The starting design is a nanobody modelled against a carrier domain-containing protein from Actinomycetes.

Target sequence: MDRTIHAQVLDIVREALRLDDFDPAWDFFDLGADSLTVVRIVELVRDRCGADVWITDAFDAPDVDAFAELAATRGPAADGNSAPAPVDAP

Starting nanobody, numbered sequentially along the chain: QVQLQESGGGLVQAGGSLRLSCATSTHISDDQLFAWFRQAPGKEREFVAVLIVGIGYIDYANSVKNRFTISRDNAKNTVYLQMNSLKPEDTAVYYCAAVLLSEWSRRGSPKYNWGQGTQVTVSS

Computed backbone of the complex, before any changes:
Amino acid sequence: MDRTIHAQVLDIVREALRLDDFDPAWDFFDLGADSLTVVRIVELVRDRCGADVWITDAFDAPDVDAFAELAATRGPAADGNSAPAPVDAP
Amino acid sequence: QVQLQESGGGLVQAGGSLRLSCATSTHISDDQLFAWFRQAPGKEREFVAVLIVGIGYIDYANSVKNRFTISRDNAKNTVYLQMNSLKPEDTAVYYCAAVLLSEWSRRGSPKYNWGQGTQVTVSS
């Protein structure tokens, strides 16, 4: 296994959206994802990468690359990990 | 614009229970996501629970899984957070947040509508 978590997340996104390739600087909306697809992506990232990420992280990410980087920082399960607040919080 | 009002916070001993309410100014619709977040003093606001109304998707932060339950009552335009087996580390201001998924699906990061928060204090 020589893939990073970042690379694994990009592969998951490509599979879930059925894309041959895509620009990770685009957000999930630009790539045509709906909420069910984003849920599936987040679940696959947790299952395959062991990353402690939540659906709110995906909704808050400015682009797919940012979500993949977040997942890479939250690698194989740690206790009690929680998503940071959305960027527009009060 | 949707307005949110949290209530139900208070002081409770460890092992106790509280139910938080989030009253919304509009109907609860299938196009909405609701979430609970919390912020302890000196810490960043953190995710607690999420509900996507139309598909019935529910998830929880690992620290609260099996102790907290998110639910809703459409007739009362209210989302709830039932908190059981409370611990001192659950002490925080709890915030309800909402977003329309149609706005999310057109643009980048969603713009959450936030309530004012309600204090939960769990004494040891």
């Amino acid at each position: 296994m020589d893939r990073t978590i970042h690379a694994q997340v990009l592969d998951i996104v490509r599979e879930a959206l059925r894309l041959d390739d895509f620009d990770p600087a685009w957000d999930f909306f630009d790539l045509g994802a709906d909420s069910l697809t984003v849920v599936r992506i987040v679940e696959l990232v947790r299952d395959r990468c062991g990353a402690d990420v939540w659906i709110t992280d995906a909704f808050d990410a400015p682009d797919v690359d940012a979500f993949a980087e977040l997942a890479a920082t939250r690698g194989p399960a740690a206790d009690g990990n929680s998503a940071p607040a959305p960027v527009d919080a009060p | 614009q949707v307005q949110l009002q949290e209530s139900g916070g208070g002081l409770v001993q460890a092992g106790g229970s509280l139910r938080l309410s989030c009253a919304t100014s509009t109907h609860i619709s299938d196009d909405q996501l609701f979430a609970w977040f919390r912020q302890a003093p000196g810490k960043e606001r953190e995710f607690v629970a999420v509900l996507i109304v139309g598909i019935g998707y529910i998830d929880y932060a690992n620290s609260v899984k099996n102790r907290f339950t998110i639910s809703r009552d459409n007739a009362k335009n209210t989302v709830y957070l039932q908190m059981n087996s409370l611990k001192p580390e659950d002490t925080a201001v709890y915030y309800c947040a909402a977003v329309l998924l149609s706005e999310w699906s057109r643009r980048g990061s969603p713009k959450y509508n936030w309530g004012q928060g309600t204090q939960v204090t769990v004494s040891s």

Every structure here is a model, and every verdict on binding is a prediction drawn from it rather than a measurement.

The binder gathers Leu33, Ile52, Leu101, Trp104 and Pro110 around target Phe59. Its CDR2 rests on target Leu36, Val39 and Ile55, and its Asp59 forms a salt bridge with target Arg46. CDR3 reaches target Asp27, Phe29 and Asp60, while framework residues cover target Trp54, Thr56 and the C-terminal tail.

## Mutant 1: positions 33, 35 and 104

Leu33→Val, Ala35→His and Trp104→Met are predicted to diminish binding sharply, and no reliable pose emerges. Binder Leu33 and Trp104 normally meet target Phe59, with the tryptophan also covering target Phe28, Phe29 and Val38. Histidine adds bulk where alanine grazes target Thr56. Any of these mutations could be responsible.

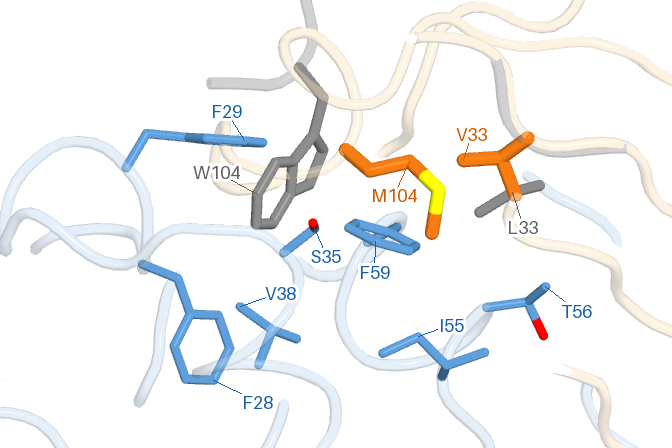
Trp104→Met and Leu33→Val on the parent pose near target Phe29 and Phe59, with old side chains gray, new ones orange and target residues blue. Each close-up shows one of several predicted models, with close polar atoms joined by dashes; the description keeps to bonds found in a majority of the models.

## Mutant 2: positions 59, 109 and 112

The calculation strongly disfavors Asp59→Lys, Ser109→Tyr and Tyr112→Phe, leaving the pose uncertain. Lysine would put a positive charge beside target Arg46, in place of a salt bridge. The parent's hydrogen bond from Ser109 to the target Asp60 backbone may also suffer, and Tyr112 loses its hydroxyl near target Pro86.

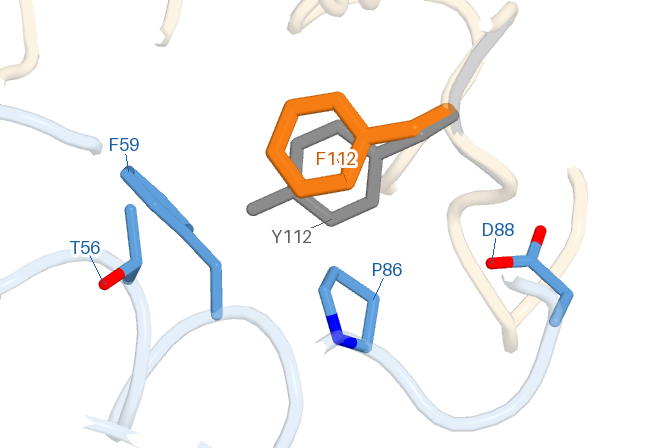
Tyr112→Phe on the parent pose, with target Thr56, Phe59, Pro86 and Asp88.

## Mutant 3: positions 57, 105 and 108

Tyr57→Phe, Ser105→Thr and Gly108→Ser are predicted to be deleterious. In the parent sequence, these positions contact target Val39 and Ile55, Phe29, and Asp27, respectively. The substitutions are conservative, and without a dependable pose the decline remains unexplained.

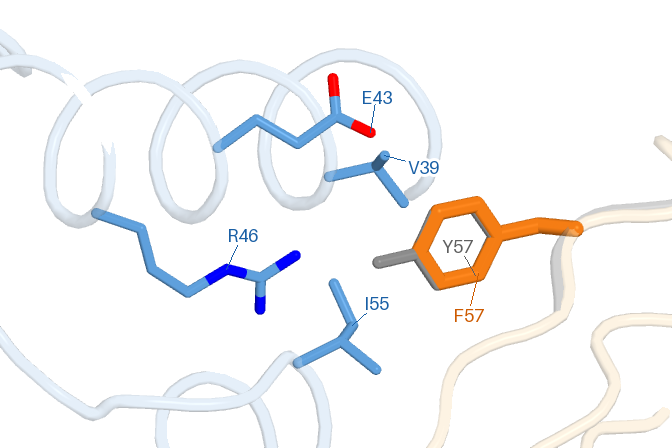
Tyr57→Phe on the parent pose, with target Val39, Glu43 and Ile55.

## Mutant 4: positions 57, 59 and 105

A large loss of binding is predicted for Tyr57→Gln, Asp59→Phe and Ser105→Tyr. The binder gives up both the ring against target Val39 and Ile55 and the charge paired with target Arg46, while adding bulk near target Phe29. No convincing pose distinguishes these effects.

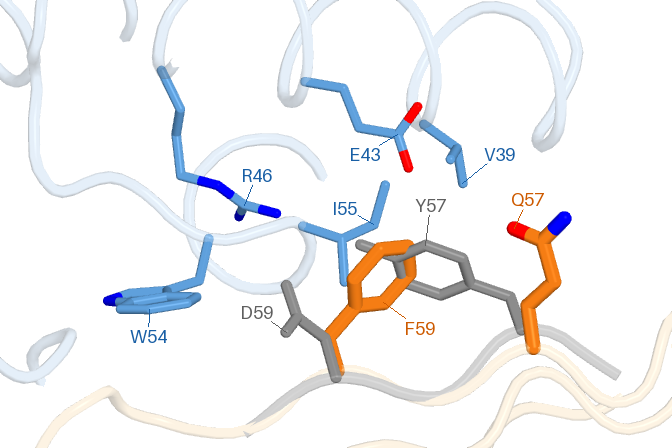
Asp59→Phe and Tyr57→Gln on the parent pose, with target Val39, Arg46 and Ile55.

## Mutant 5: position 112

Tyr112→Arg is predicted to be neutral. Tyrosine lies against target Pro86 and hydrogen-bonds through its backbone to target Asp88, whereas arginine pairs with target Asp60. Binder Trp114 also loses touch with target Ala89. Gains and losses appear to cancel, and the parent sequence stays.

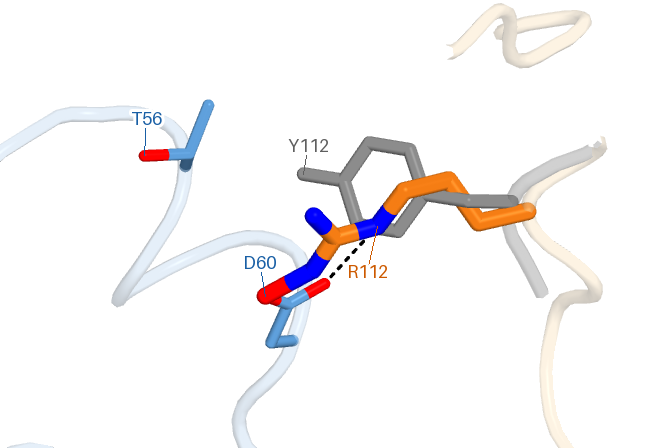
Tyr112→Arg with target Thr56 and Asp60, the parent overlaid on the new pose.

## Mutant 6: position 33

On its own, Leu33→Val is strongly disfavored by the calculation and yields no trustworthy pose. Leucine reaches target Phe59, and the shorter valine may support that packing less well in this parent sequence. This mutation alone could account for mutant 1.

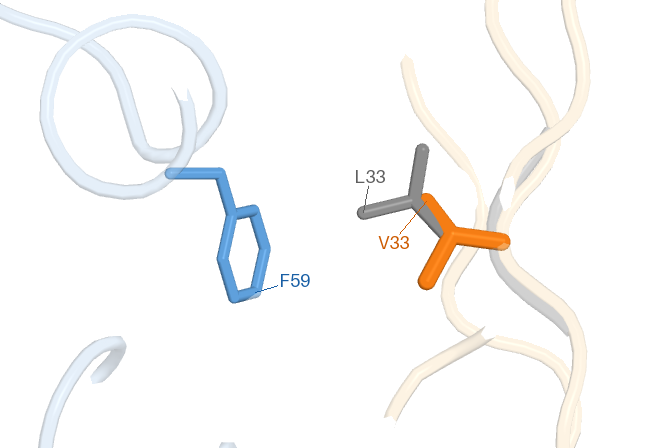
Leu33→Val on the parent pose, beside target Phe59.

## Mutant 7: position 112

Tyr112→Pro is predicted to diminish binding greatly, with no settled pose. Proline removes the ring lying against target Pro86, restricts the backbone and lacks an amide hydrogen. Since arginine is tolerated here, the backbone constraint seems a likelier cause than lost aromaticity.

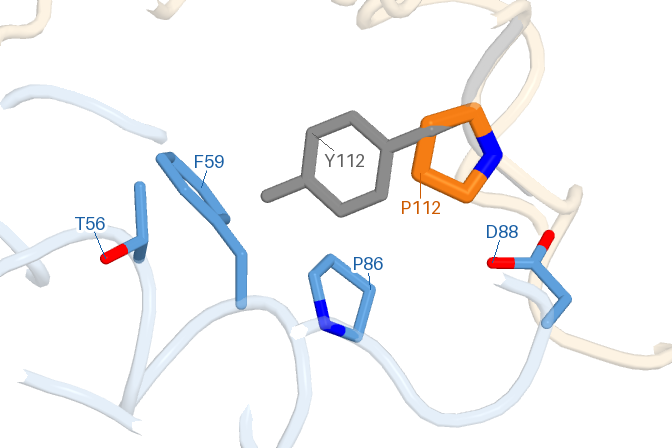
Tyr112→Pro on the parent pose, with target Phe59, Pro86 and Asp88.

## Mutant 8: positions 108, 109 and 112

Gly108→Phe, Ser109→Val and Tyr112→Phe are predicted to be highly deleterious. Binder Gly108 and Ser109 normally hydrogen-bond to target Asp27 and Asp60. Greasier, larger residues may suit this acidic patch poorly, although the model finds no firm pose to support that reading.

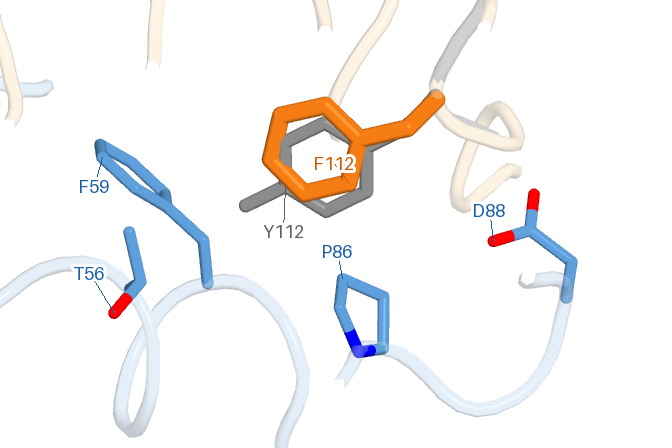
Tyr112→Phe on the parent pose, with target Thr56, Phe59 and Pro86.

## Mutant 9: positions 59, 105 and 107

The calculation heavily disfavors Asp59→Thr, Ser105→Asn and Arg107→Asp and cannot place the binder reliably. Threonine cannot keep the salt bridge to target Arg46, and asparagine alters a contact with target Phe29. Binder Arg107 only brushes target Asp27, but an aspartate there might be repelled.

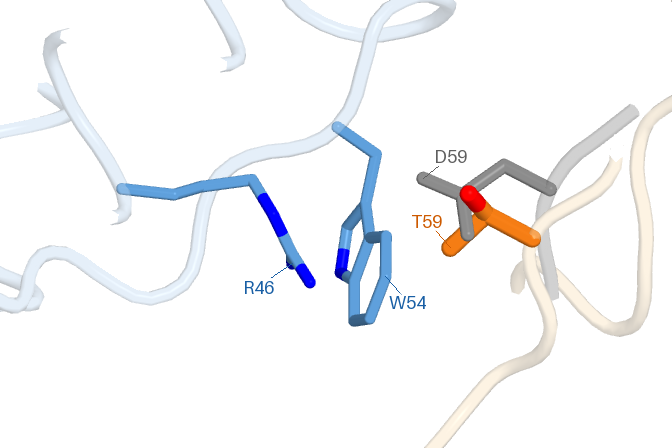
Asp59→Thr, with target Arg46 and Trp54.

## Mutant 10: positions 105, 110 and 112

Ser105→Arg, Pro110→Arg and Tyr112→Phe are predicted to boost binding, and this mutant becomes the parent sequence. Binder Arg105 keeps the contact with target Phe29. Arg110 trades proline's packing on target Phe59 for a salt bridge with target Asp27. Phe112 retains target Pro86 and adds Thr56 and Phe59, though the hydrogen bond to Asp88 disappears.

Elsewhere, binder Tyr57 leaves target Ile55 and hydrogen-bonds to target Glu43, and binder Arg45 engages more of the tail. Positive charge plausibly complements the acidic surface, but no single mutation can take the credit.

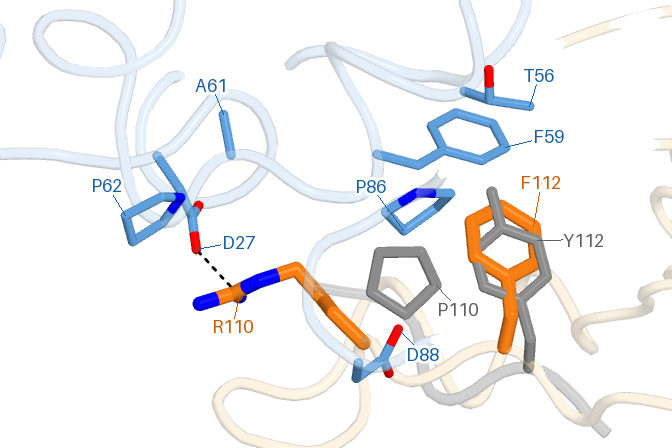
Tyr112→Phe and Pro110→Arg, with target Asp27, Thr56, Phe59 and Pro86.

## Mutant 11: positions 33, 57 and 105

Leu33→Pro, Tyr57→Trp and Arg105→Ser are predicted to diminish binding severely. Proline still touches target Phe59, and tryptophan covers target Val39, Glu43 and Ile55 but loses the hydrogen bond to Glu43. Serine leaves target Phe29, and several framework contacts with the tail vanish. The added aromatic surface apparently cannot compensate.

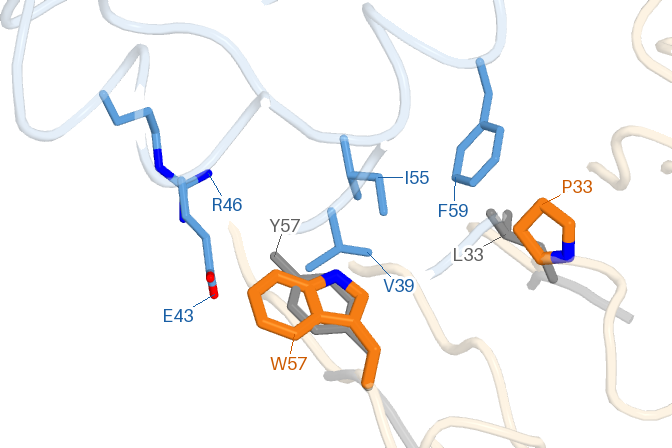
Tyr57→Trp and Leu33→Pro, with target Val39, Glu43, Ile55 and Phe59.

## Mutant 12: position 104

Trp104→Gly is predicted to be beneficial and is carried forward. Tryptophan packs against target Phe29 and Phe59 and hydrogen-bonds to the latter's backbone, while glycine makes only glancing contacts. The pose shifts, and binder Arg110 now lies against both phenylalanines, although binder Phe37 and Arg45 lose some hold on the tail. Removing the indole probably lets the loop settle differently, so even a well-connected residue can be worth replacing.

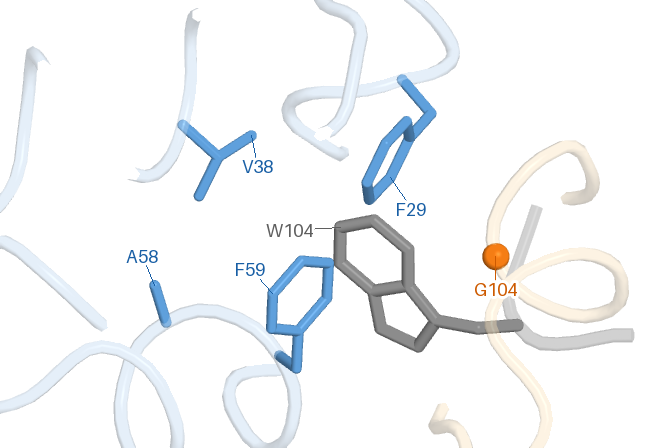
Trp104→Gly, with target Phe29, Val38 and Phe59.

## Mutant 13: positions 33, 52, 55 and 59

Leu33→Lys, Ile52→Leu, Ile55→Phe and Asp59→Lys are strongly disfavored by the calculation, with no credible pose. The lysines would place charge against target Phe59 and oppose target Arg46. The other mutations reshape a light contact at binder position 52 and the packing against target Leu36.

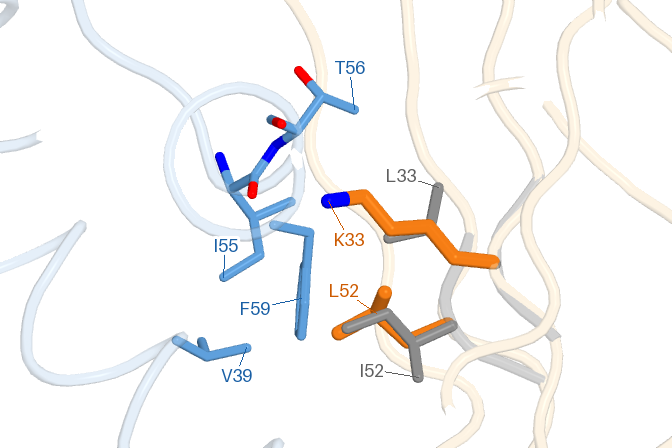
Leu33→Lys and Ile52→Leu on the parent pose, with target Val39, Ile55 and Phe59.

## Mutant 14: positions 33, 52 and 54

Predicted binding is essentially unchanged by Leu33→Val, Ile52→Thr and Gly54→Asp, so the parent sequence is retained. Binder Val33 and Thr52 both pack against target Phe59, and Asp54 gains a hydrogen bond to target Ser35 where glycine has no stable contact. Compared with mutant 6, this suggests that valine's cost depends on its surroundings.

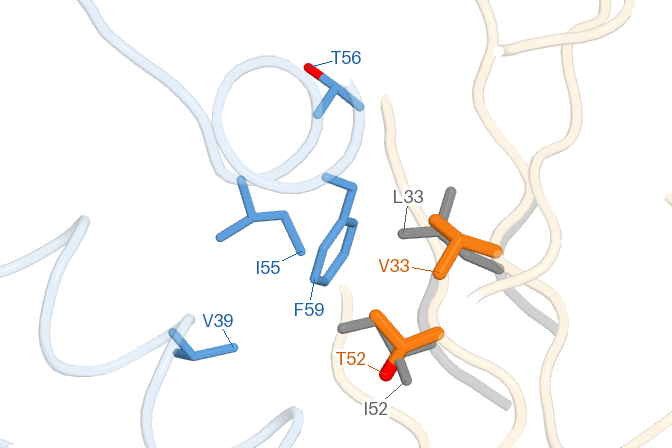
Ile52→Thr and Leu33→Val, with target Val39, Ile55 and Phe59.

## Mutant 15: positions 55, 104, 106 and 110

Ile55→Met, Gly104→His, Arg106→Ser and Arg110→Lys are predicted to be very deleterious. Methionine keeps target Leu36 and adds Val39, but the pose moves and none of the new CDR3 residues holds a contact. Binder Arg107 finds target Asp63, yet position 110 loses target Asp27, Phe29 and Phe59. Arginine's flat guanidinium group may matter beyond its charge, though histidine could also displace the loop.

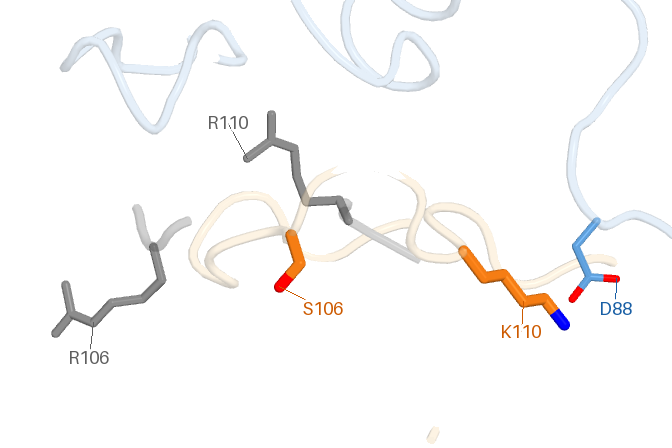
Arg110→Lys and Arg106→Ser with target Asp88, the parent overlaid on the new pose.

## Mutant 16: positions 55, 57, 59 and 104

The calculation disfavors Ile55→Val, Tyr57→Val, Asp59→Ser and Gly104→Lys by a wide margin. The valines still touch target Leu36 and Val39, but the polar links to target Glu43 and Arg46 are gone. Lysine merely skims target Asp30, and in the shifted pose binder Arg110 leaves target Phe59. These losses likely outweigh new packing on target Pro86.

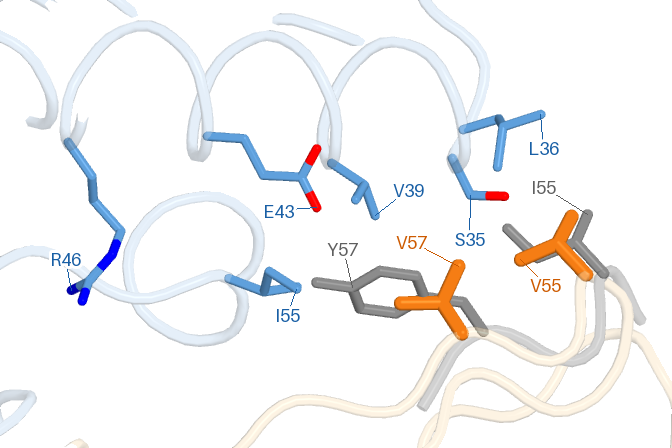
Tyr57→Val and Ile55→Val, with target Leu36, Val39, Glu43 and Arg46.

## Mutant 17: positions 52, 54, 106 and 109

Ile52→Thr, Gly54→Asp, Arg106→Gly and Ser109→Gly are favored by the calculation, giving a new parent sequence. Binder Thr52 remains peripheral, Asp54 again hydrogen-bonds to target Ser35, and position 106 surrenders only a faint contact with target Asp30. Where serine just grazes target Pro62, Gly109 forms backbone hydrogen bonds with target Asp27 and Ala61.

As the pose adjusts, binder Arg105 pairs with target Asp60 and binder Leu33 reaches target Ile55. The glycines may let CDR3 fit more closely, but their effect is not isolated.

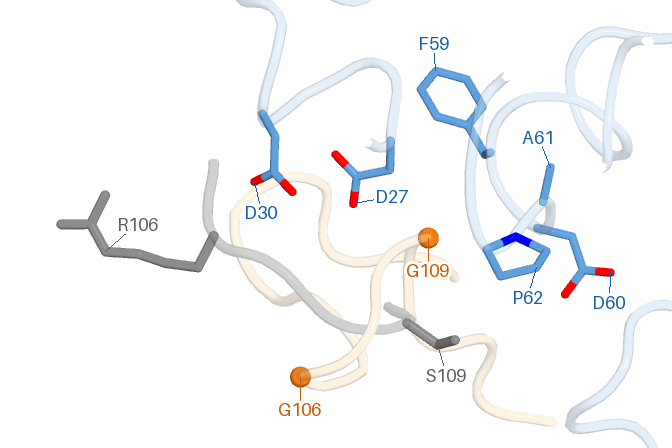
Ser109→Gly and Arg106→Gly, with target Asp27, Asp30, Asp60 and Ala61.

## Mutant 18: positions 32, 33 and 100

Gln32→Leu, Leu33→Val and Leu100→Asp are predicted to diminish binding. Binder positions 32 and 100 make no lasting target contact before or after. Valine keeps target Phe59 but loses target Ile55, and binder Arg105 loses its salt bridges to target Asp60 and Asp88. The direct contacts do not explain that more distant change.

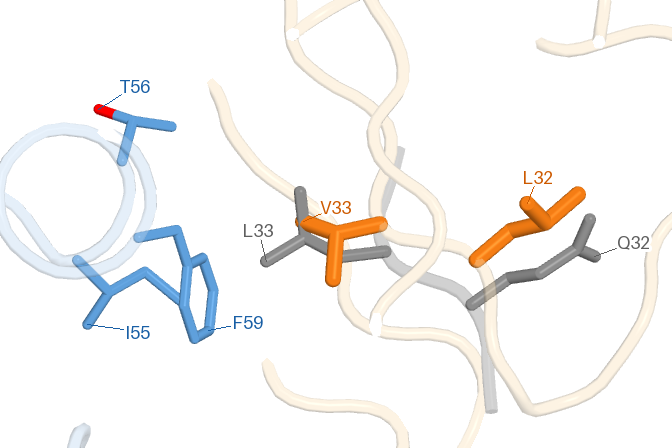
Leu33→Val and Gln32→Leu, with target Ile55, Thr56 and Phe59.

## Mutant 19: positions 55, 101 and 107

A steep drop in binding is predicted for Ile55→Thr, Leu101→Gln and Arg107→Glu, and the pose is unresolved. Polar groups replace the binder's hydrophobic contacts with target Ser35, Leu36 and Phe59. The charge reversal near target Pro62 may also sit badly on this acidic face.

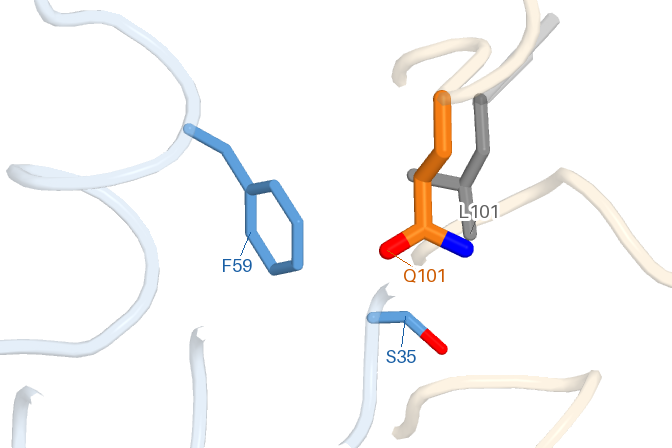
Leu101→Gln, with target Ser35 and Phe59.

## The resulting design

Mutant 17 is the best design overall, combining Ile52→Thr, Gly54→Asp, Trp104→Gly, Ser105→Arg, Arg106→Gly, Ser109→Gly, Pro110→Arg and Tyr112→Phe. It is predicted to bind far better than the starting nanobody, with moderate confidence in the modelled interface.

Final sequence: QVQLQESGGGLVQAGGSLRLSCATSTHISDDQLFAWFRQAPGKEREFVAVLTVDIGYIDYANSVKNRFTISRDNAKNTVYLQMNSLKPEDTAVYYCAAVLLSEGRGRGGRKFNWGQGTQVTVSS

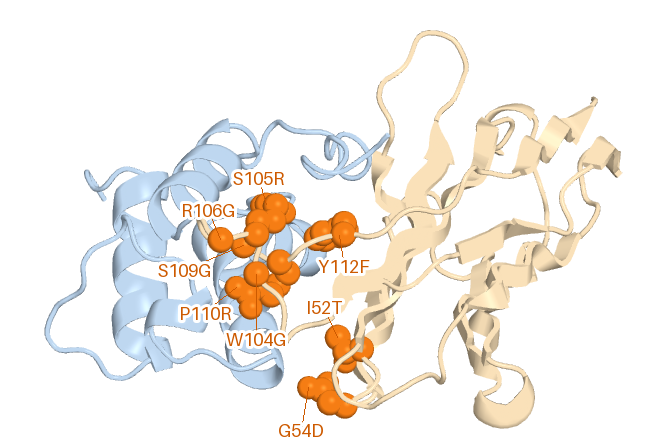
The final complex, with the target pale blue, the binder pale orange and side chains that differ from the start as orange spheres.

## What this target wants

The predictions favor hydrophobic cover for target Phe59, supplied by binder Leu33, Leu101 and Phe112. Around it, they favor arginines at binder positions 105 and 110, facing target Asp60, Asp88 and Asp27, with Arg110 also lying against Phe29 and Phe59. Glycines at binder positions 104, 106 and 109 appear to accommodate this arrangement, though only Gly104 is tested alone.

In CDR2, the favored pattern is Asp54 for target Ser35, an aliphatic Ile55 for target Leu36, Tyr57 for target Val39 and Glu43, and Asp59 for target Arg46. Framework Phe37, Arg45, Phe47 and Trp114 cover target Trp54, Thr56 and the tail.

The predictions argue against proline at binder position 112 and generally against shortening Leu33. Replacing binder Tyr57, Asp59 or Arg110, restoring bulk at 104, and adding acidic residues to CDR3 also look risky, although that evidence comes from combined mutations.